The binder covers a surface made mostly of loops, with a short strand and a little helix, on a Streptomyces protein of peptidase inhibitor family I36. Exposed nonpolar side chains lie there among serines, asparagines and several positive charges.

Target sequence: MPKNNSTAMRALVVAGATALSTLALGVSGASASSHTCTYDNACLYENAELEGMYLDSNSSLAMWSLSRYAGQPDTYGKSPYMGDGVKTNASSLDNWDIDSVIGVFYNSSYRGPCFTVGAYKRAMNFKSVTLSGGGGVANDRMNSHQFNNAC

Starting design, a 93-residue minibinder: MKSIKLSKGDNSVVVYRDGDSYRLEFKVGDYKLSLEYDPETGDFYNVELDDELSENGILTQEVANKIVELFDEAIDALENNEELDFEYDDLDL

Co-folded model of the target and the binder:
């Protein structure tokens, strides 16, 4: 069941037209209203722009590949698991923790090339994110996150 | 030591060196999870798991984190020929 956005600072969480004035993300597509993140959680999404199947996590998560998305797939018959045994397919992250940064890591156990999502900030498209240490772009290959561990 | 096993009743977790890699096999009753560690990439891969682990509330995010912690510690123990300081009940099942 989708949850309402209750904070003006996150007015662009897509649920069709929002109470806040920016329209660019409010017309993002049919899945825009399916899930709203919850305070103090990291919310991971299969697709860019906080769309598709999702995983809410109230803590650090050492291996995304063990996790199963919730919600409905946008492709008939698509597996709900985040990984296929090699890599994951998460493409965006919404950090609803007002006090904590999130490090996002290529490898499990908070290791490898990484990037940071600031407190109460978003990574709307991992294709736009360049990893530390010459690790390339983040899309379709991250596997852990840790609160309070800035990359 | 080539393997580390923790068990309680019909439930177990086994970690062992398999050639140049490491493998974890976790079992709760008839339901299983396995994964491998590749030292060349430094990451875990080849995840296989029965849906019932998630559907029955066994493989929570907390338990998954503890399994990964166990695997990391077991790999270190196997590499250094040391005893694992981790008990089955630490999985908090």
């Amino acid at each position: 069941m989708p949850k309402n956005n209750s904070t003006a600072m996150r007015a662009l969480v897509v649920a069709g037209a929002t109470a806040l004035s920016t329209l660019a993300l409010g017309v993002s597509g049919a899945s825009a209203s399916s899930h709203t993140c919850t305070y103090d959680n990291a919310c991971l999404y299969e697709n860019a722009e906080l769309e598709g199947m999702y995983l809410d996590s109230n803590s650090s998560l050492a291996m995304w590949s063990l996790s199963r998305y919730a919600g409905q797939p946008d492709t008939y018959g698509k597996s709900p698991y985040m990984g296929d045994g090699v890599k994951t397919n998460a493409s965006s992250l919404d950090n609803w923790d007002i006090d904590s940064v999130i490090g996002v890591f290529y490898n499990s156990s908070y290791r490898g090339p990484c990037f940071t999502v600031g407190a109460y900030k978003r990574a709307m498209n991992f294709k736009s994110v360049t990893l530390s240490g010459g690790g390339g772009v983040a899309n379709d290959r991250m596997n852990s996150h840790q609160f309070n561990n800035a990359c | 030591m080539k393997s580390i096993k923790l068990s309680k009743g019909d439930n177990s977790v086994v970690v062992y060196r398999d050639g140049d890699s490491y493998r974890l096999e976790f079992k709760v009753g008839d339901y299983k999870l396995s994964l491998e560690y590749d030292p060349e990439t430094g990451d875990f891969y080849n995840v296989e798991l029965d849906d019932e682990l998630s559907e029955n509330g066994i493989l929570t995010q907390e338990v998954a984190n503890k399994i990964v912690e166990l695997f990391d510690e077991a790999i270190d123990a196997l590499e250094n020929n040391e005893e694992l300081d981790f008990e089955y009940d630490d999985l908090d099942l």

Structures and outcomes are computed, not measured: changes in binding express how a prediction model rates each variant's interface. Each step makes replacements in the binder and is compared with the working design, the best so far.

Step 1, Phe44Gln + Asn65Thr, is expected to be a far weaker binder. In the start, the binder's strand residue Phe44 rests against target Met63 and Ser108, and its helical Asn65 hydrogen-bonds to the backbone of target Ser60 and Ala62. Glutamine gives up the ring and threonine has less reach. Either could explain why the variant cannot be placed reliably.

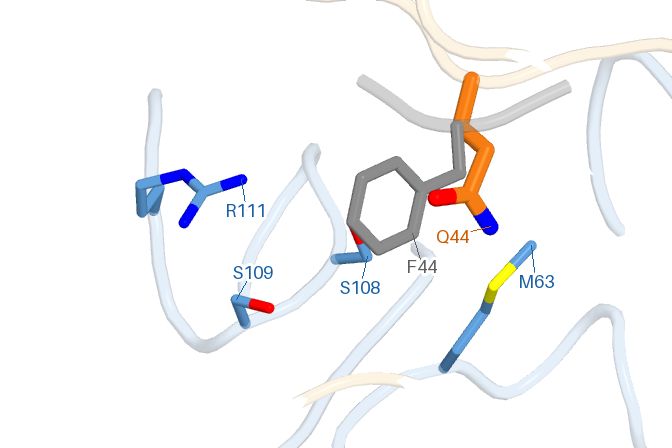
Phe44Gln, overlaid on the earlier pose, near target Met63 and Ser108, with the old side chain gray, the new one orange and target residues blue. In every panel, a dashed line is a polar contact in that particular model; the text counts only contacts that most of the models share.

In step 2, Leu33Tyr + Gly42Asn + Ala64Leu + Asp72Ser scores far below the working design, with no dependable pose. Binder Leu33 and Ala64 both contact target Leu66, so enlarging them may crowd it. Serine also removes the charge that pairs binder Asp72 with target Arg111, while binder Gly42 had only grazed the target.

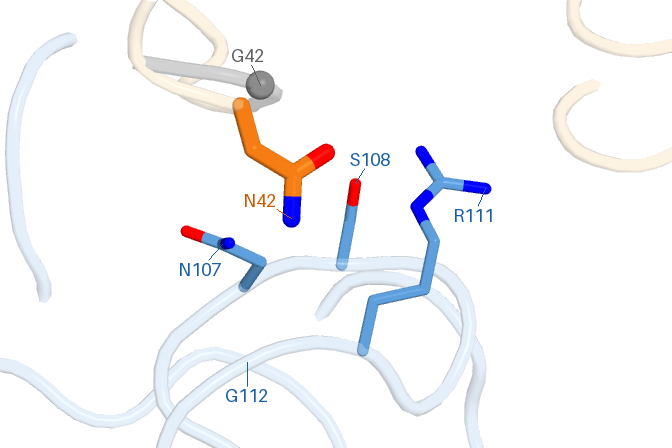
Gly42Asn, overlaid on the earlier pose, near target Asn107 and Arg111.

Step 3 tries Leu59Phe + Gln61Glu + Asn65Thr + Asp72Asn and is computed to be strongly unfavorable. Binder Gln61 hydrogen-bonds to target Ser57 and the backbone of target Asp56, where glutamate would bring like charges together. The binder also loses Asn65 and the charge at position 72, so the unsettled pose has several possible causes.

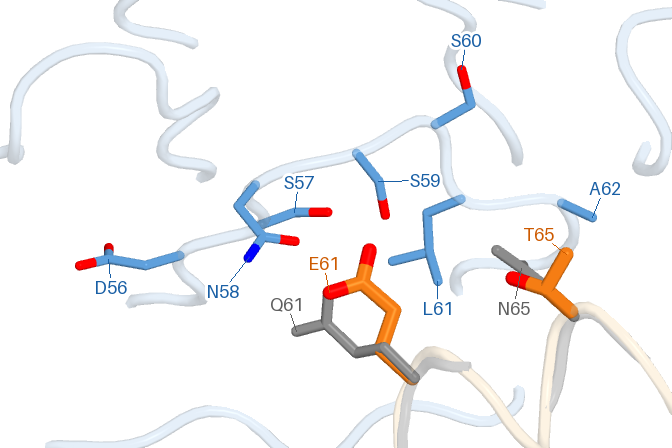
Gln61Glu + Asn65Thr, overlaid on the earlier pose, along target Asp56 to Ala62.

Leu33Glu + Gly42Phe + Phe44Asn + Tyr45Gln, step 4, is expected to reduce affinity sharply. The binder's nonpolar partners for target Leu66 and Met63, at positions 33 and 44, both turn polar, which plausibly makes that patch costly to bury. No reliable complex emerges to show the new contacts.

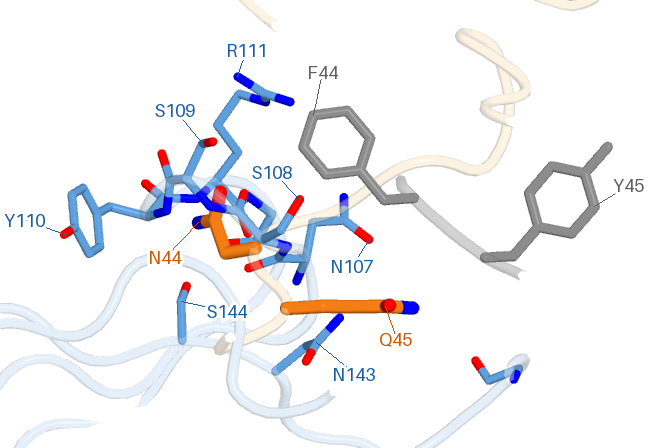
Phe44Asn + Tyr45Gln, overlaid on the earlier pose, near target Val86, Asn107 and Ser108.

Step 5, Leu35Val + Tyr37Leu + Asp43Tyr + Leu59Ile, also scores far below the working design, and its placement is uncertain. Binder Asp43 hydrogen-bonds to the side chain and backbone of target Ser108, an arrangement a bulky tyrosine is unlikely to copy. Valine may also fall short of target Met63, which binder Leu35 reaches.

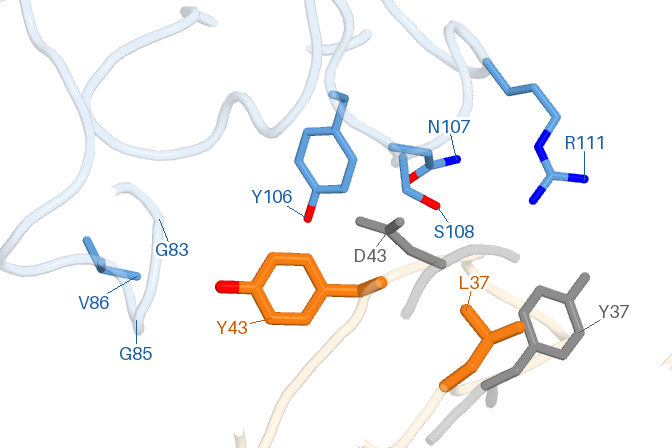
Asp43Tyr + Tyr37Leu near target Asn107, Ser108 and Arg111.

With Tyr45Pro + Leu49Val + Glu55Asp + Val68Thr, step 6 is expected to be a weaker binder. Val49 keeps the contact with target Tyr81 and Thr68 those with target Ala62 and Met63, while Asp55 trades a salt bridge to target Arg68 for one to target Lys78. Despite gains elsewhere, binder Asp51 loses its hydrogen bond to target Tyr81. Proline in a strand, or a hydroxyl against nonpolar neighbors, could add to the cost.

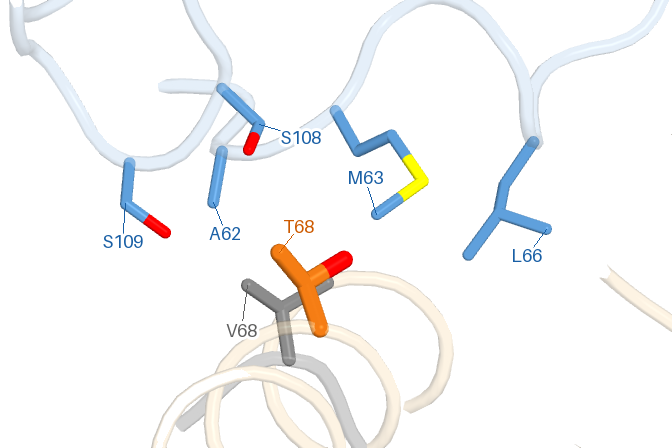
Val68Thr beside target Ala62, Met63 and Leu66.

Step 7, Asp51Tyr + Asn65Gln, is computed to be highly unfavorable and yields no trustworthy pose. Tyrosine replaces the small carboxylate that bonds to target Tyr81. Glutamine keeps the amide of binder Asn65 but adds a carbon, perhaps overshooting the backbone of target Ser60 and Ala62.

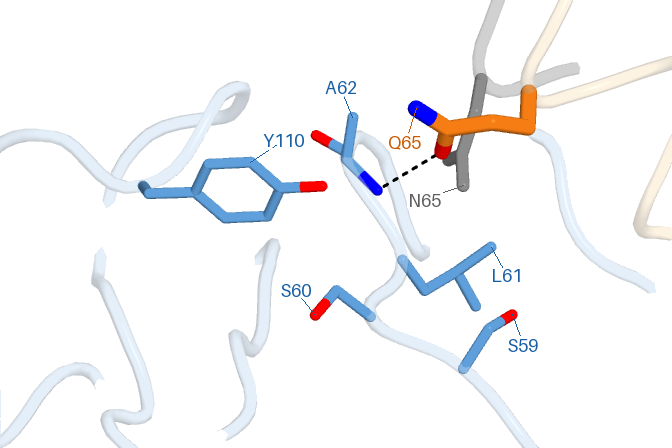
Asn65Gln near target Ser60, Leu61 and Ala62.

A large drop in affinity is expected in step 8, Phe44Ala + Val47Met + Gln61Trp + Ala64Leu. Alanine strips the ring from beside target Met63, while binder positions 47 and 64 grow next to target Leu66 and position 61 grows next to target Ser57. A gap in one place and crowding in another may be why docking is unresolved.

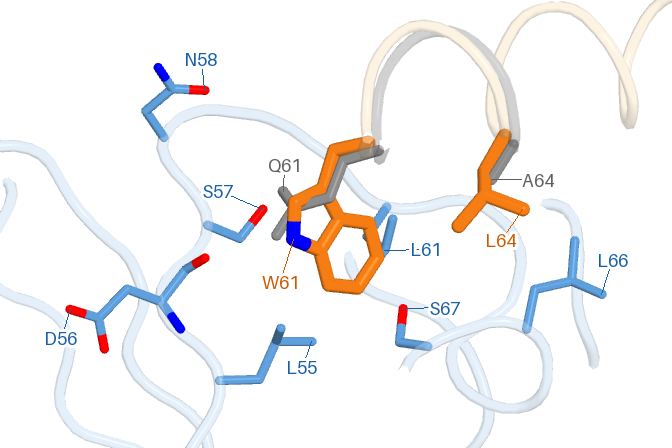
Gln61Trp + Ala64Leu, overlaid on the earlier pose, near target Ser57, Leu61 and Leu66.

Step 9, Leu33Trp + Leu59Lys, scores far below the working design. Both binder leucines lie by target Leu66, the first in contact and the second at the fringe. A large ring and a charge probably suit that aliphatic neighborhood poorly, though the model offers no firm arrangement to inspect.

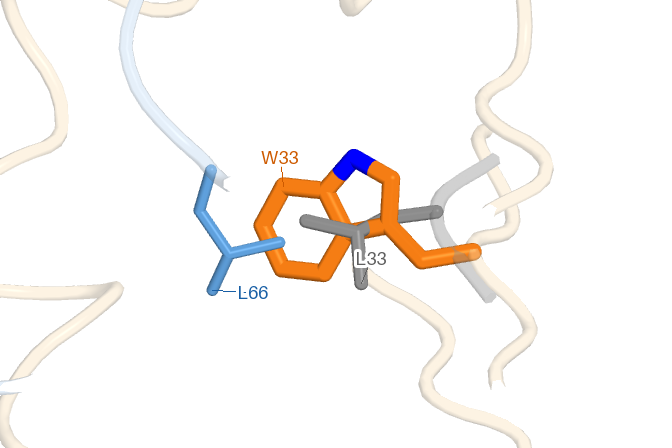
Leu33Trp beside target Leu66.

In step 10, Lys32Arg + Asp43Glu + Gln61Glu + Val68Ile is expected to be a much weaker binder, again without a settled pose. Binder Lys32 has no lasting target contact, and positions 43 and 68 keep their chemistry while gaining a carbon. Glutamate near target Asp56 is a suspect shared with step 3, but is not isolated in either.

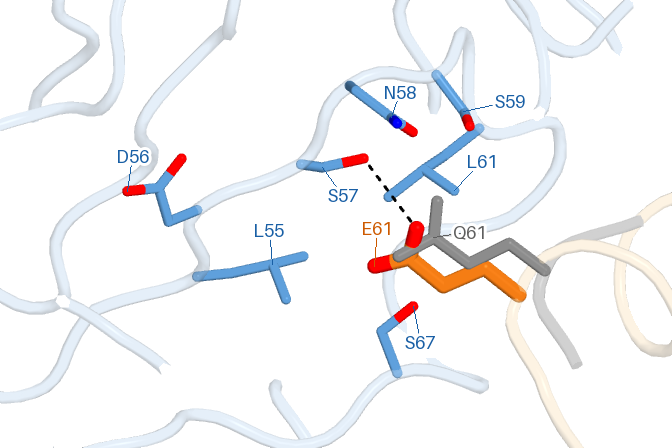
Gln61Glu near target Asp56, Ser57 and Leu61.

Step 11, Asp43Gln + Phe44Leu + Glu55Met + Ala64Gly, is computed to be very unfavorable. Methionine cannot keep the salt bridge to target Arg68, leucine offers target Met63 less surface, and glycine removes the methyl against target Leu66 and may loosen the binder's helix. The position of the binder is too uncertain to separate these effects.

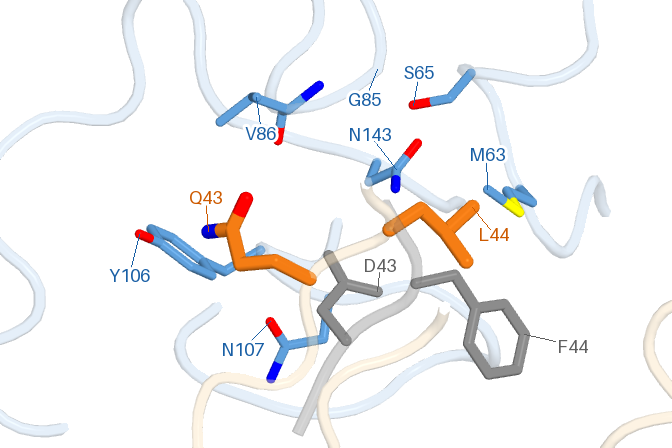
Asp43Gln + Phe44Leu, overlaid on the earlier pose, near target Met63 and Asn107.

Glu55Ser + Leu59Phe + Gln61Ala + Ala64Met, step 12, is expected to reduce affinity greatly. The binder gives up the groups that bond to target Arg68, Asp56 and Ser57, and adds bulk around target Leu66. Together these may account for the lack of a convincing complex.

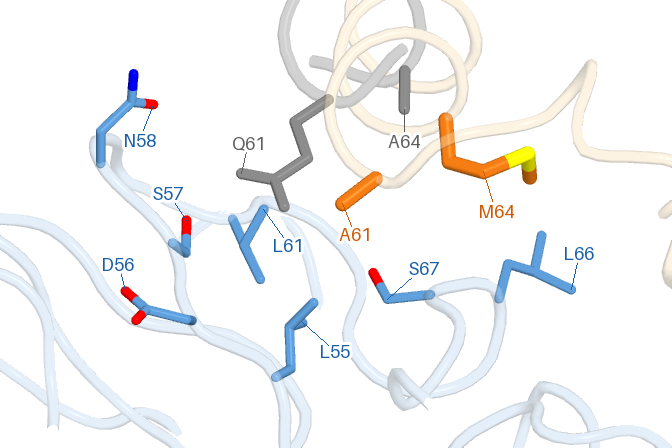
Gln61Ala + Ala64Met near target Ser57, Leu61 and Leu66.

Step 13, Asp43Asn + Val47Ala + Gln61Leu + Asp72Glu, scores about level with the working design, which remains the start. Binder Asn43 keeps the hydrogen bonds to target Ser108, and Glu72 keeps the bonds to target Ser109 and Arg111. Binder Leu61 still lies against target Ser57 and Leu61 without hydrogen bonding, so those bonds appear dispensable here. Binder Ala47 largely withdraws from target Leu66, but binder Leu35 now reaches it, and binder Phe44 gains a backbone bond to target Ser108.

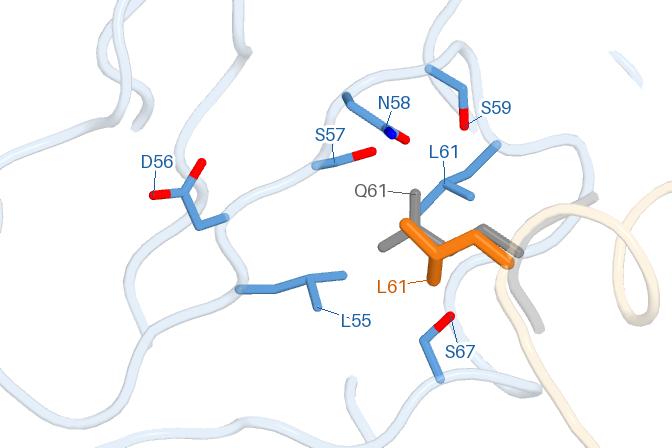
Gln61Leu near target Asp56, Ser57 and Leu61.

Step 14, Val13Ile + Gly42Asp, is expected to be a stronger binder, and both replacements enter the working design. Where glycine only brushed target Asn107 and Arg111, binder Asp42 lies against the arginine and forms a salt bridge with it. The backbones of binder Asp42 and Thr41 now hydrogen-bond to target Asn107, although binder Leu33 slips away from target Leu66. Binder Ile13 makes no lasting target contact, so the new carboxylate is the likelier cause, but it is not tested alone.

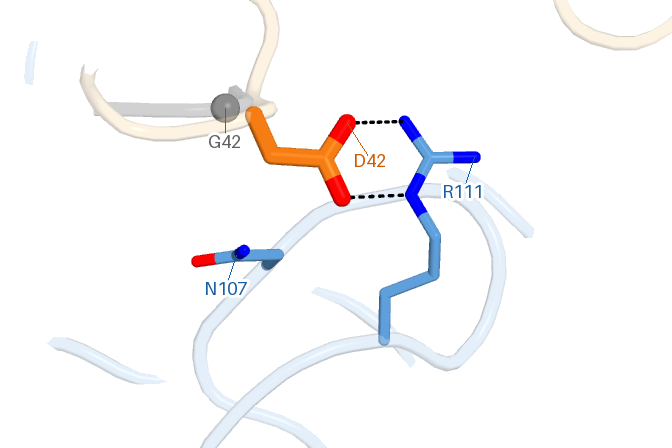
Gly42Asp beside target Asn107 and Arg111.

In step 15, Gln61Trp + Asn65Phe is computed to be strongly unfavorable, and the pose becomes unreliable. Two large rings replace the binder amides that follow the target from Asp56 to Ala62. Since leucine is tolerated at binder position 61, excess bulk or the loss of Asn65's backbone bonds is a better guess than the loss of Gln61's bonds.

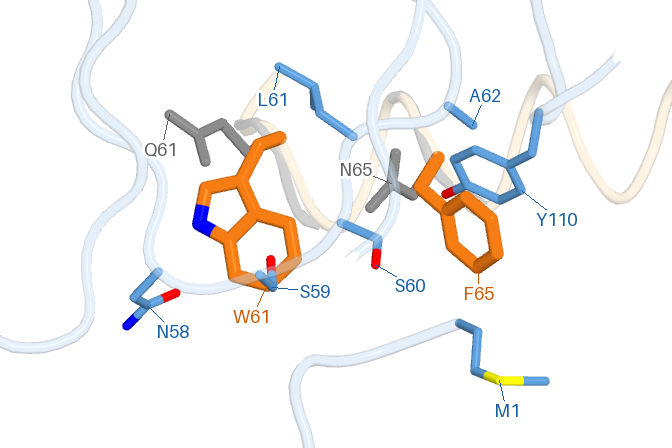
Gln61Trp + Asn65Phe, overlaid on the earlier pose, near target Ser60, Leu61 and Ala62.

Step 16, Ser3Glu + Ala64Ser + Tyr88Phe + Asp89Glu, is expected to enhance affinity, and all four are carried forward. Binder Ser64 touches target Leu66 as alanine did, and binder Val47 gains contact with target Gly85. The other three replacements sit in binder loops with no persistent target contact. The contacts do not clearly explain the gain.

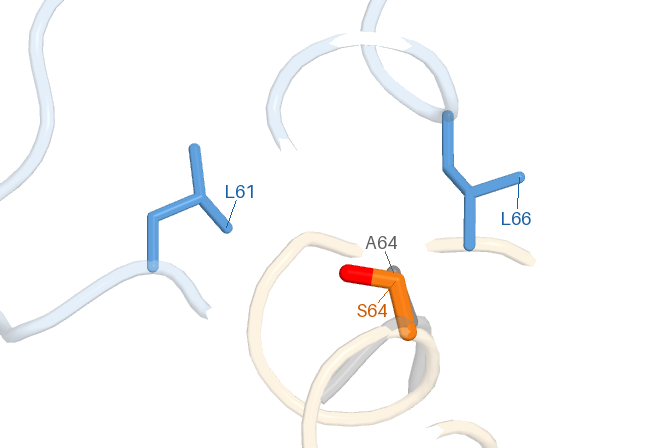
Ala64Ser beside target Leu61 and Leu66.

Tyr37Asn + Asp43Glu + Leu49Met + Val68Ile, step 17, is expected to leave affinity about unchanged and is not kept. Binder Glu43 retains the bonds to target Ser108 and adds one to target Asn143, but loses the salt bridge that Asp43 now makes with target Lys87. Binder Met49 and Ile68 keep their old partners and also reach target Leu66, while Asn37 gives up a marginal contact with target Arg111. The hydrogen bond to target Tyr81 passes from binder Ser54 to Asp51. Gains and losses seem to cancel.

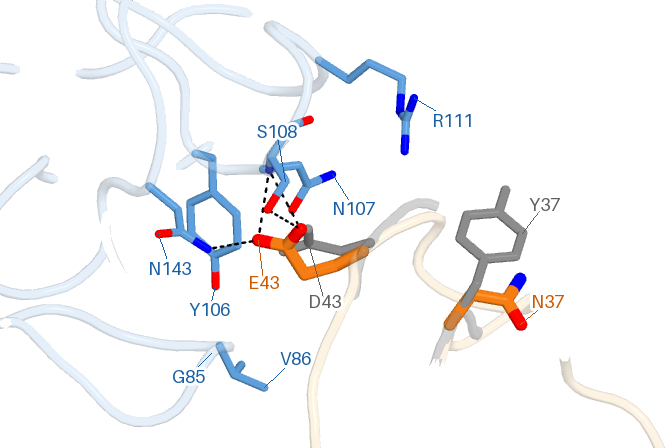
Asp43Glu + Tyr37Asn near target Ser108, Arg111 and Asn143.

Step 18, Leu33Met + Thr41Lys + Asp43Glu + Ser54Asp, scores below the working design. Binder Lys41 loses the backbone bond to target Asn107, and Glu43 exchanges its contacts with target Lys87, Asn107 and Ser108 for a hydrogen bond to target Tyr106. Binder Asp42 gains a bond to target Asn107 but no longer lies against target Arg111. Met33 contacts target Leu66 as leucine does in the working design, and Asp54 swaps a hydrogen bond to target Tyr81 for a salt bridge with target Arg68. Because Glu43 keeps its hold on target Ser108 in step 17, the neighboring lysine may be what disturbs this region.

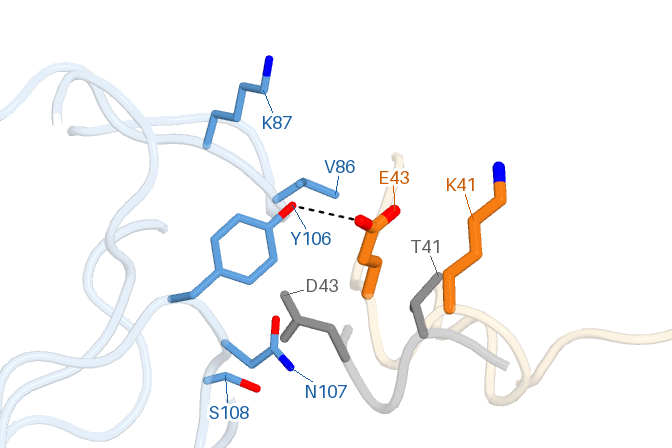
Asp43Glu + Thr41Lys near target Lys87, Tyr106, Asn107 and Ser108.

The best design overall is that of step 16, carrying Ser3Glu + Val13Ile + Gly42Asp + Ala64Ser + Tyr88Phe + Asp89Glu. It scores far above the start, and its interface is predicted with confidence.

Final sequence: MKEIKLSKGDNSIVVYRDGDSYRLEFKVGDYKLSLEYDPETDDFYNVELDDELSENGILTQEVSNKIVELFDEAIDALENNEELDFEFEDLDL

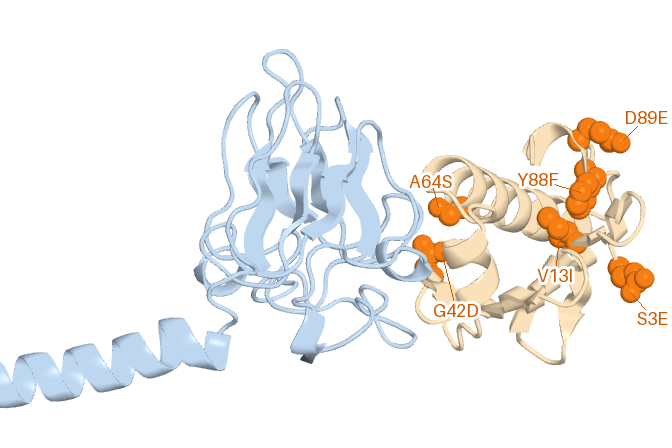
The final complex, with the target pale blue, the binder pale orange and side chains that differ from the start as orange spheres.

On this target, the predictions favor acidic and polar groups around a closely fitted nonpolar center. Binder Asp42 and an acid at position 72 pair with target Arg111, and the backbone at positions 41 and 42 bonds to target Asn107. Binder position 43 needs to hydrogen-bond to target Ser108, as aspartate, asparagine and sometimes glutamate do. At the other edge, binder Asp51 and Glu55 meet target Arg68 and Lys78, while binder Leu49 and Ser54 engage target Tyr81.

In the center, the predictions favor binder Phe44 and valine or isoleucine at position 68 against target Met63, with binder Leu33 and a small alanine or serine at position 64 against target Leu66. Binder Asn65 suits the backbone of target Ser60 and Ala62, and position 61 accepts glutamine or leucine.

Every variant that replaces binder Phe44 or Asn65, puts a large side chain at position 64, a ring at 33 or 61, or an acid at 61 is predicted to bind far more weakly. These are the replacements to avoid first, bearing in mind that each is seen only in combination with others.